Reading a minibinder's interface with CheX

The surface in question belongs to the bacterial chemotaxis protein CheX: a stretch of beta sheet, flanked by a helix and loops, mixing greasy and charged side chains. A three-helix, 71-residue minibinder covers it.

Target: MKSYKQITDLLQTITNNHLMLQHFAAGPLDQVDIDKLGQTQYPFLYCEILGANIDNGVMSYDLELLVADMIQTDLTDRNQVYSDTLQMLHDVLNQFIQALANTNTTVEDDYKAELPITCTPFTARFDNELTGWSGSLTIEVSNKNNLCIAPFS

Starting binder: DKKIVKRVKKLLKKYKKLIEKYASPAQKEELKQLKKALKELPESNSDDEEAYAALEKQFRIFILLFLIILN

Folding the sequences together gives this model.
Amino acid sequence: MKSYKQITDLLQTITNNHLMLQHFAAGPLDQVDIDKLGQTQYPFLYCEILGANIDNGVMSYDLELLVADMIQTDLTDRNQVYSDTLQMLHDVLNQFIQALANTNTTVEDDYKAELPITCTPFTARFDNELTGWSGSLTIEVSNKNNLCIAPFS
Amino acid sequence: DKKIVKRVKKLLKKYKKLIEKYASPAQKEELKQLKKALKELPESNSDDEEAYAALEKQFRIFILLFLIILN
């Protein structure tokens, strides 16, 4: 899936350019390579693919974008981490949507993010409490009728 | 709905051995509470697809964070 790889490559670039985000990973949860996750640093961005749909020649990807950071057991830290991780998610989403718009002017496929994006907070009560936000996002890809892209005769 | 429960059970089955071997007592307790919440949903509100979807999301977040912390 070329367009999915382009999405994850773009998110990786956005992560590399963000001053706070330290790590990016992507993939469905049932195919996680655990050894590769051992390099996770905080805060991090994860992109989960939930599924893809094809309807009348339009491909759409259902994605979950998750930003998480570690919190101390101090009560004052949790709200700060919630605020910071939401800002990071917002930064990523803004850059991602803008980059998709720029890609549409230079390639044969149109990419469009469905708005609004619903964001949900979470906290995990582990030994290392991870706290953050998860955004649900659908990306639509429509083909501009370029026969060189479709492998049909 | 039954589709969501099936997806959650499949995901948990895939990581069952890792969870049994490596999950901390706190992680096992959180998983136990998530399983309890899932089991109780049909009794409290059978029409609430949003509640099922929200709970599935909590299971997915649990698994992801468990796998990240594991290493």

Every structure and binding effect here is computed, and none is measured. Each step mutates the incumbent, our best design so far. Residues belong to the binder unless marked as the target's.

1. In helix 3, K57 forms a salt bridge with target E64 and a hydrogen bond with target T120, while R60 pairs with target E48 and rests on target L29 and L50. Does K57Y+R60K raise binding? Prediction: It doesn't; it lowers it. No reliable binding arrangement emerges. Tyrosine gives up a charge and lysine has less reach than arginine, so either could loosen the hold on these glutamates.

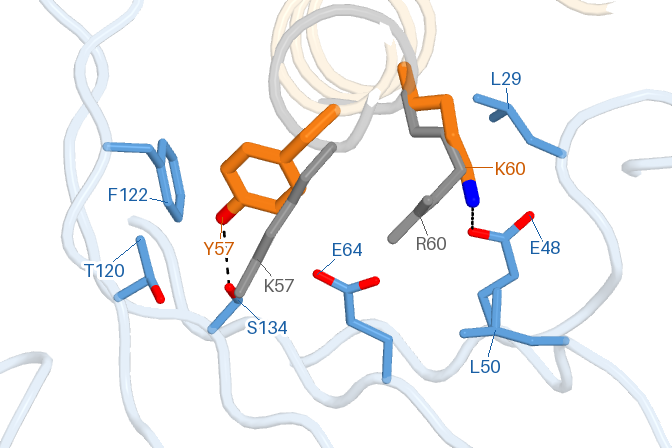
K57Y+R60K near target E48, E64 and T120, with old side chains gray, new ones orange and target residues blue. Throughout, dashed lines are the polar contacts of just the one model drawn; the description keeps to bonds found in a majority of the models.

2. Y15, in helix 1, lies against target L29 and hydrogen-bonds to its backbone; F66, in helix 3, grazes target F126. How should Y15H+F66I bind relative to the incumbent? Prediction: Likely impaired. The placement becomes uncertain, perhaps because histidine cannot reach as far as the tyrosine hydroxyl.

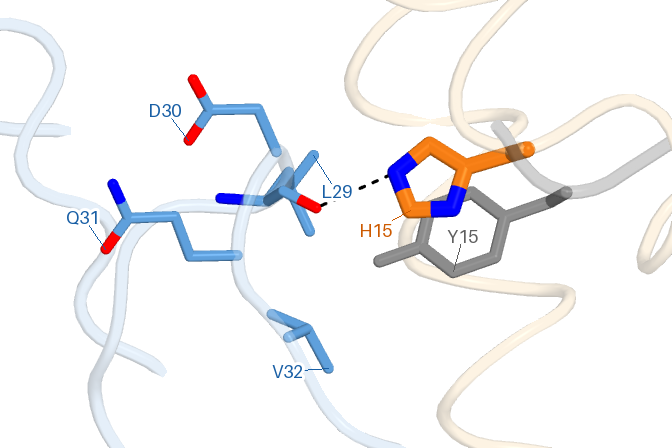
Y15H beside target L29 and D30.

3. F62, in helix 3, presses on target F126, which F66 only brushes. What is F62M+F66L likely to do to binding? Prediction: Likely diminish it. No dependable complex results. Both replacements remain hydrophobic, which suggests that this target ring prefers an aromatic partner.

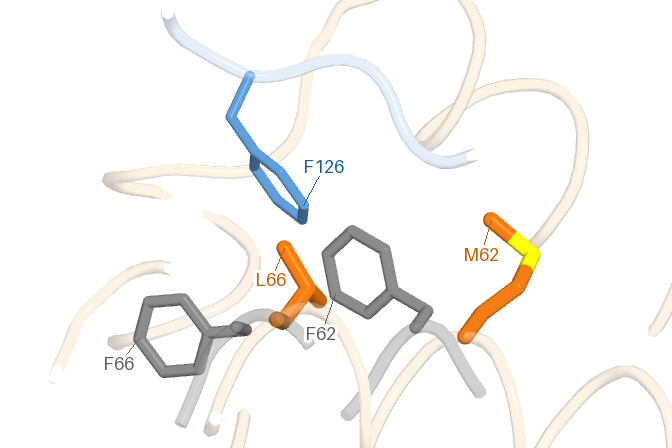
F62M+F66L beside target F126.

4. L64, in helix 3, nestles among target L29, Y46 and L66. Y15 holds target L29, and L70, in the tail, skims target I34. How does Y15V+L64E+L70F alter recognition of the target? Prediction: Recognition worsens greatly, with no settled docking. Burying a carboxylate among greasy residues is probably costly, though valine also forfeits the tyrosine's hydrogen bond.

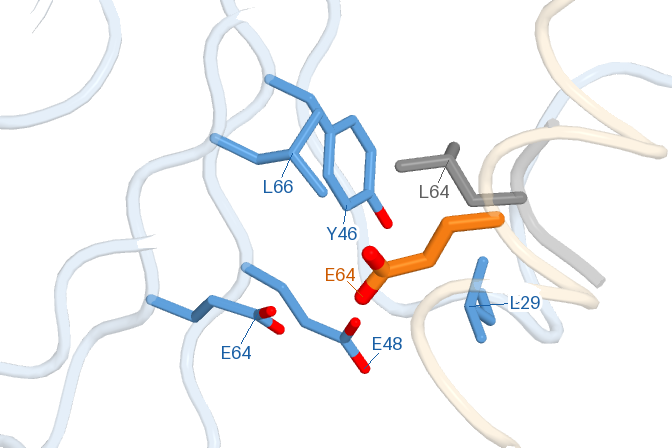
L64E among target L29, Y46, E48 and L66.

5. A26, in helix 2, has only a glancing contact with target R125; Y15 and L70 still meet target L29 and I34, respectively. Does Y15L+A26R+L70F strengthen binding? Prediction: No, it weakens it, and the binder's position is unresolved. Leucine lacks the hydroxyl, and the new arginine may repel the target's.

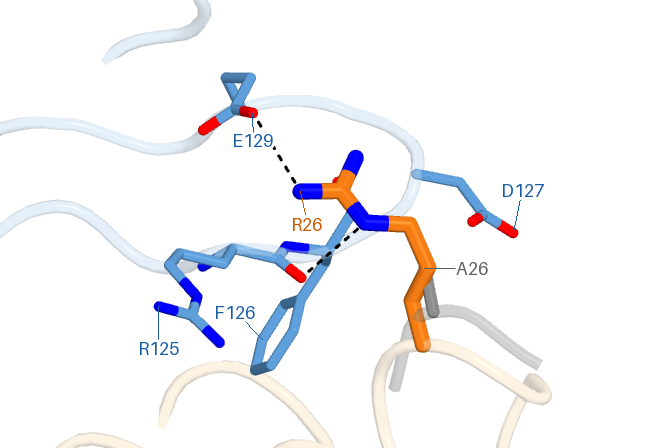
A26R near target R125, F126 and D127.

6. I68, in helix 3, contacts target L37, T40, Y42 and F44, and K57 pairs with target E64. What should we expect of K57R+I68L against the incumbent? Prediction: Likely comparable binding, so the incumbent stays. R57 keeps the salt bridge but loses the bond to target T120; L68 trades target Y42 for L130. Preserving charge and hydrophobic bulk plausibly explains the tie.

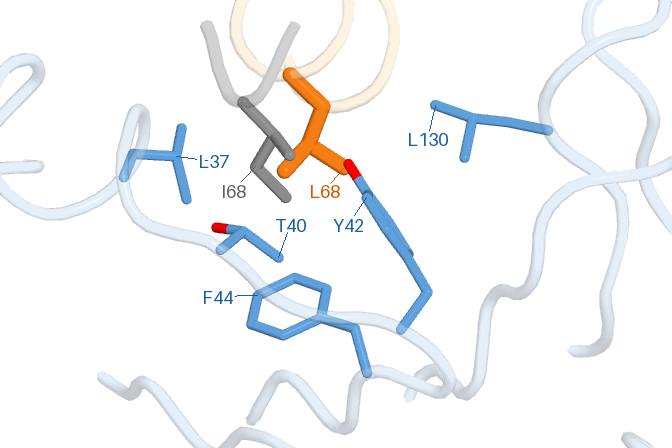
I68L among target L37, T40, Y42, F44 and L130.

7. K14, in helix 1, touches target D30 and hydrogen-bonds to its backbone, while R60 bridges to target E48. What will K14R+R60E probably do to binding? Prediction: Likely diminish it sharply. No convincing complex appears. The charge reversal is the natural suspect, since it sets acid against acid.

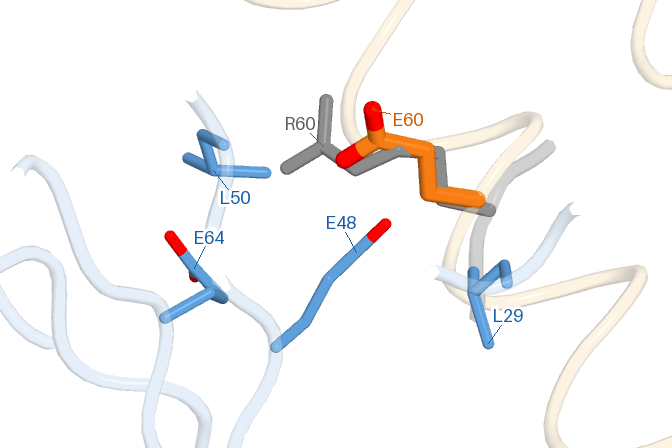
R60E near target E48 and E64.

8. E30, in helix 2, skims target T123 through F126. I68 sits against target L37, T40, Y42 and F44, and I69, its helix neighbour, against target F126 and L130. How does E30S+I68A+I69Q change recognition? Prediction: Recognition improves, and this becomes the incumbent. S30 just brushes target F126, A68 retains target L37 and F44, and Q69 retains target L130. Elsewhere, K57 gains a hydrogen bond to target S134 and L64 reaches target L37. Less bulk may let helix 3 seat better, but no mutation can be credited alone.

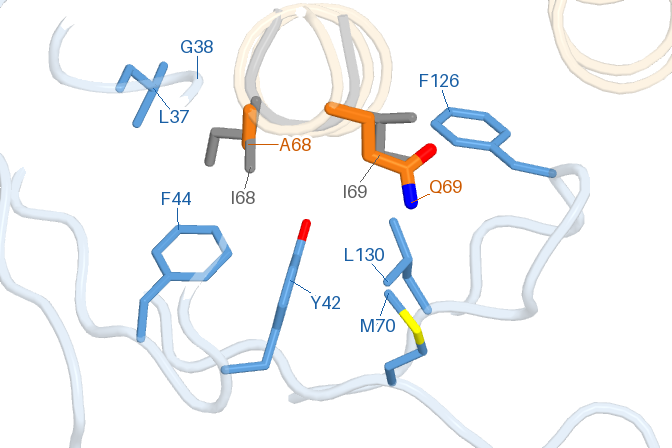
I68A+I69Q near target L37, F44, F126 and L130.

9. Q27, in helix 2, leans on target F126, and L64 now meets target L29, L37, Y46 and L66. Does Q27L+L64I raise binding? Prediction: It doesn't; it lowers it steeply, leaving no trustworthy placement. Isoleucine branches closer to the backbone than leucine and may fit poorly, although Q27L could also be responsible.

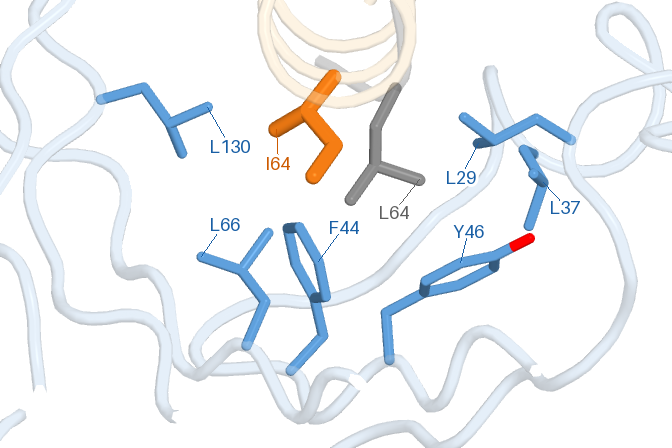
L64I among target L29, L37, Y46 and L66.

10. A68 touches target L37 and F44, and L70 rests on target I34. How should A68L+L70F compare with the incumbent in binding? Prediction: Likely much impaired, with the docking uncertain. Added bulk may crowd the target helix, but leucine at 68 is tolerated in step 6, so the cause could be F70 or the changed background.

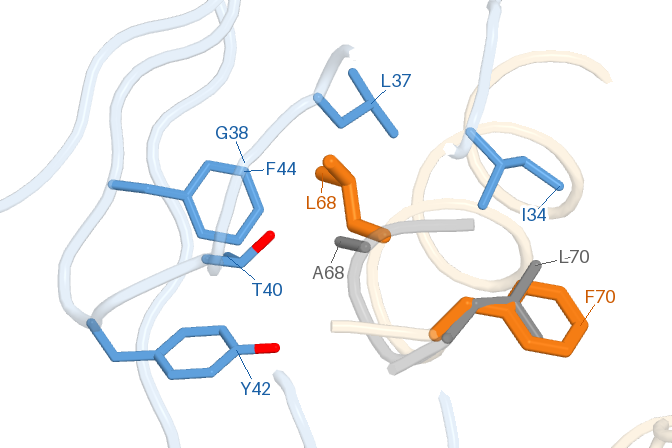
A68L+L70F near target I34, L37 and F44.

11. K14 holds the backbone of target D30, and F62 lies on target F126. What is K14H+F62W likely to do to binding? Prediction: Likely enhance it, so both mutations carry forward. H14 and W62 keep those same partners, while F66 closes onto target F126, A26 reaches target D127 and A68 reaches target T40. The broader tryptophan ring may help gather the binder around that phenylalanine, though histidine could contribute too.

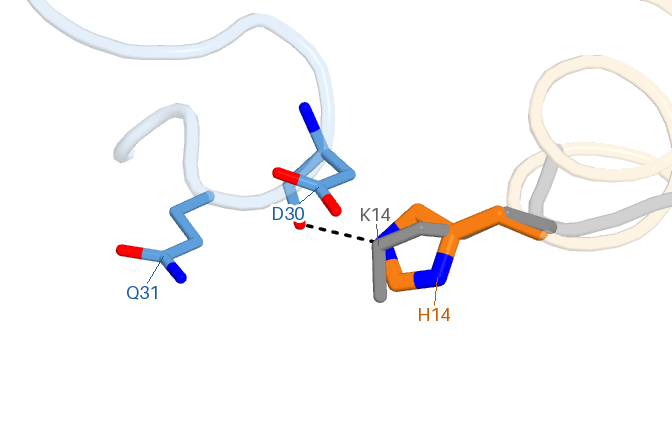
K14H beside target D30 and Q31.

12. R60 touches target L29 and bridges to target E48; L64 lies among target L29, L37, Y46 and L66. How does R60Q+L64M affect recognition? Prediction: Recognition worsens greatly. The binder shifts, Q60 finds no lasting partner, and M64 leaves target L29 and L37 for E48 and E64. H14 also loses its backbone bond. The salt bridge and leucine's shape probably help fix the binder's position.

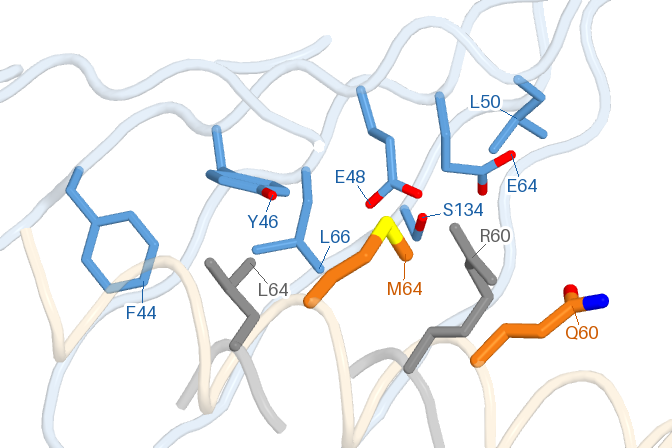
R60Q+L64M near target Y46, E48, E64 and L66.

13. L65, in helix 3, is surrounded by target F44, F122, F126 and L130, while L70 grazes target I34. Does L65D+L70Y improve binding? Prediction: No, it lowers it drastically, and no credible complex remains. Aspartate would presumably shed its water here without finding a compensating charge.

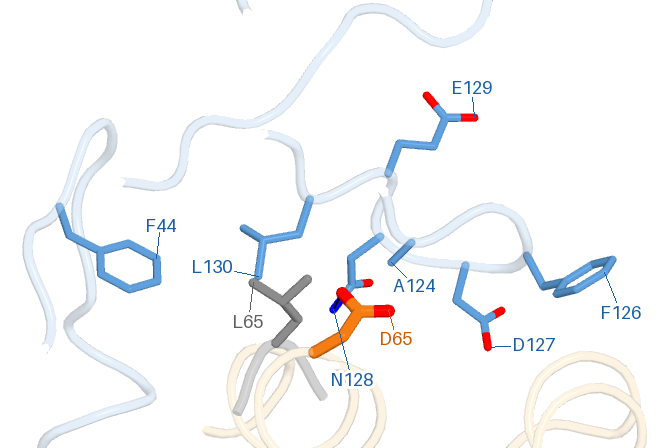
L65D near target F44, F126 and L130.

14. D1, at the amino terminus, has no consistent target partner; L11, in helix 1, touches target L29 and D30. What binding do we expect from D1S+L11N relative to the incumbent? Prediction: Likely improved, making this the new incumbent. S1 stays free and N11 keeps only target L29. R60 adds a salt bridge to target E64 and contact with target L50, while L64 loses target L37 and L66. The extra charge pairing may help, but the mutated residues' own contacts don't explain the gain.

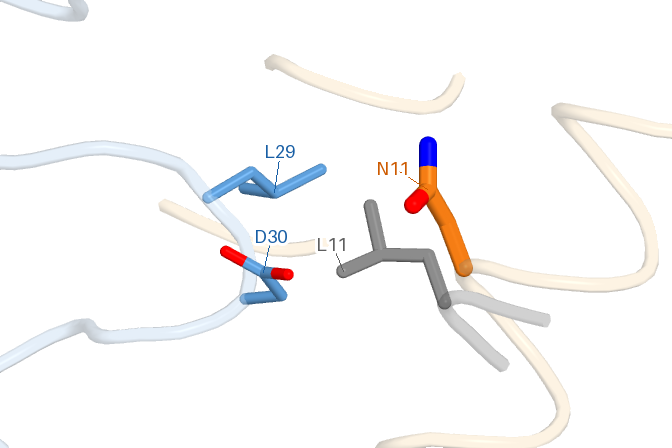
L11N beside target L29 and D30.

15. S30 now rests on target F126, and A68 on target L37, T40 and F44. What is S30E+A68I likely to do to binding? Prediction: Likely diminish it greatly. E30 hydrogen-bonds to the backbone of target R125 and I68 keeps alanine's partners, but L65 loses target F44 and F66 loses target F126. The larger side chains may prop the binder away.

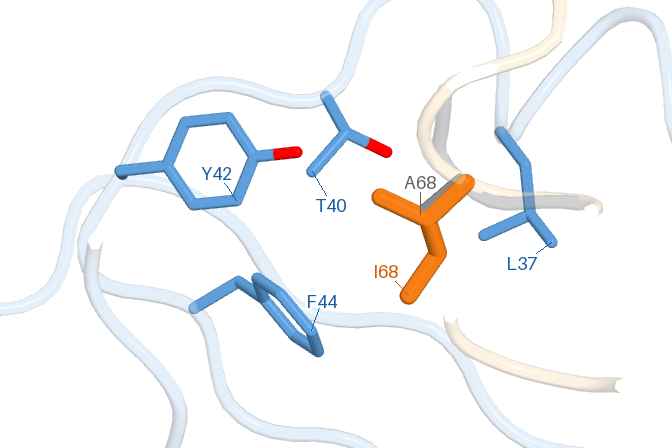
A68I among target L37, T40, Y42 and F44.

16. L65 still sits among target F44, F122, F126 and L130, with L70 just reaching target I34. How does L65E+L70F alter recognition? Prediction: Recognition worsens severely. F70 settles against target I34, but E65 keeps only target L130, and K57 loses its bond to target S134. As with aspartate, a charge seems ill suited to this aromatic pocket.

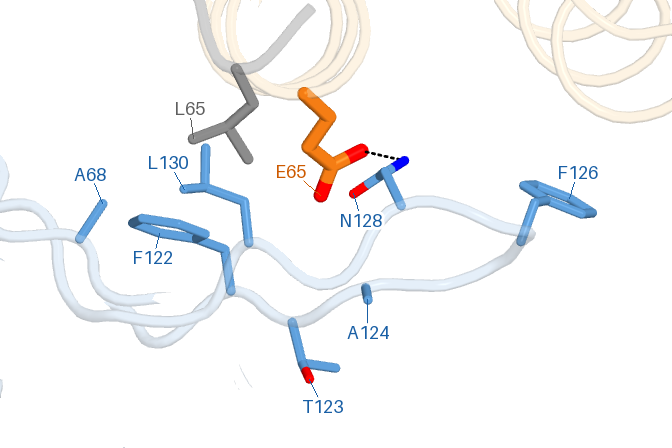
L65E near target F122, F126 and L130.

17. N11 touches target L29, and A68 meets target L37, T40 and F44. Does N11L+A68I raise binding? Prediction: It doesn't; it lowers it. L11 regains target D30 and I68 adds target Y42, yet R60 loses its bridge to target E64. L65 and F66 give up the same contacts as in step 15, hinting that bulk at 68 disturbs neighbouring packing.

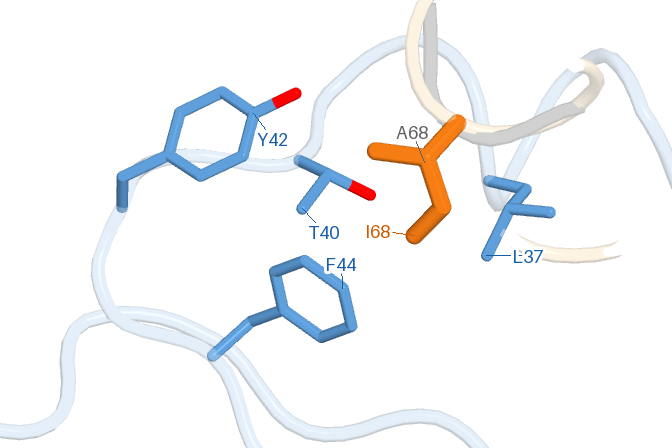
A68I beside target L37, T40, Y42 and F44.

18. K57 engages target E64, T120 and S134, R60 bridges target E48 and E64, and L67, in helix 3, covers target V32 and I34. How should K57N+R60K+L67R bind relative to the incumbent? Prediction: Likely much impaired, with no clear placement. The set removes a charge facing the glutamates and puts one on a greasy patch; either could hurt.

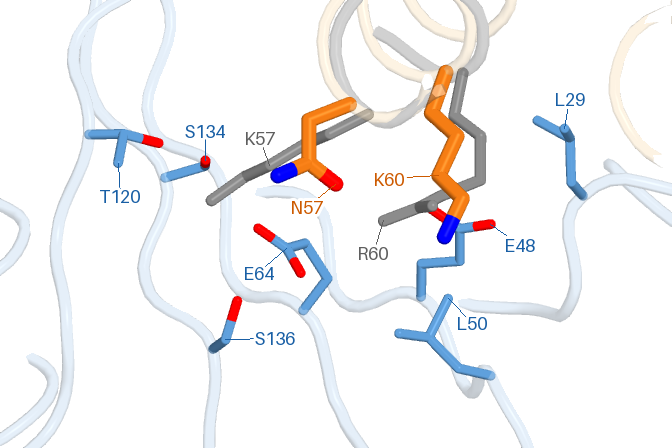
K57N+R60K near target E48, E64, T120 and S134, with the variant laid onto the earlier design's pose.

The best design is therefore that of step 14, carrying D1S+L11N+K14H+E30S+F62W+I68A+I69Q. It is predicted to bind far better than the start, with a confidently modelled interface.

Final binder: SKKIVKRVKKNLKHYKKLIEKYASPAQKESLKQLKKALKELPESNSDDEEAYAALEKQFRIWILLFLAQLN

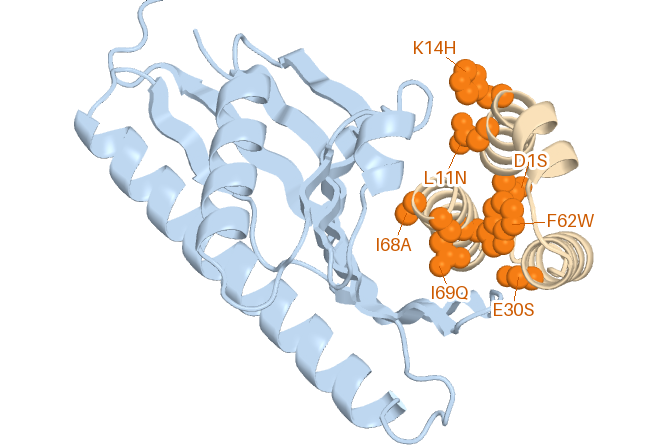
The final complex, with the target pale blue, the binder pale orange and side chains that differ from the start as orange spheres.

So what does CheX want? Since mutations come in groups, each preference is an inference. The predictions favor an interface carried by helix 3, with lysine or arginine at 57 and arginine at 60 facing target E48 and E64. They favor leucine at 64 against target L29 and Y46, at 65 among the target's phenylalanines, and at 67 over target V32 and I34. Around target F126 they favor aromatics, W62 and F66, with a small S30 nearby. Alanine at 68 and glutamine at 69 accompany the better designs. In helix 1, H14 and Y15 supply hydrogen bonds to the backbone of target D30 and L29, with polar N11 alongside.

The predictions disfavor acids at 60, 64 and 65, losing the charge at 57, replacing Y15, reshaping L64 and restoring bulk at 68. Aromatics at 70 appear only in poorer designs, though never alone.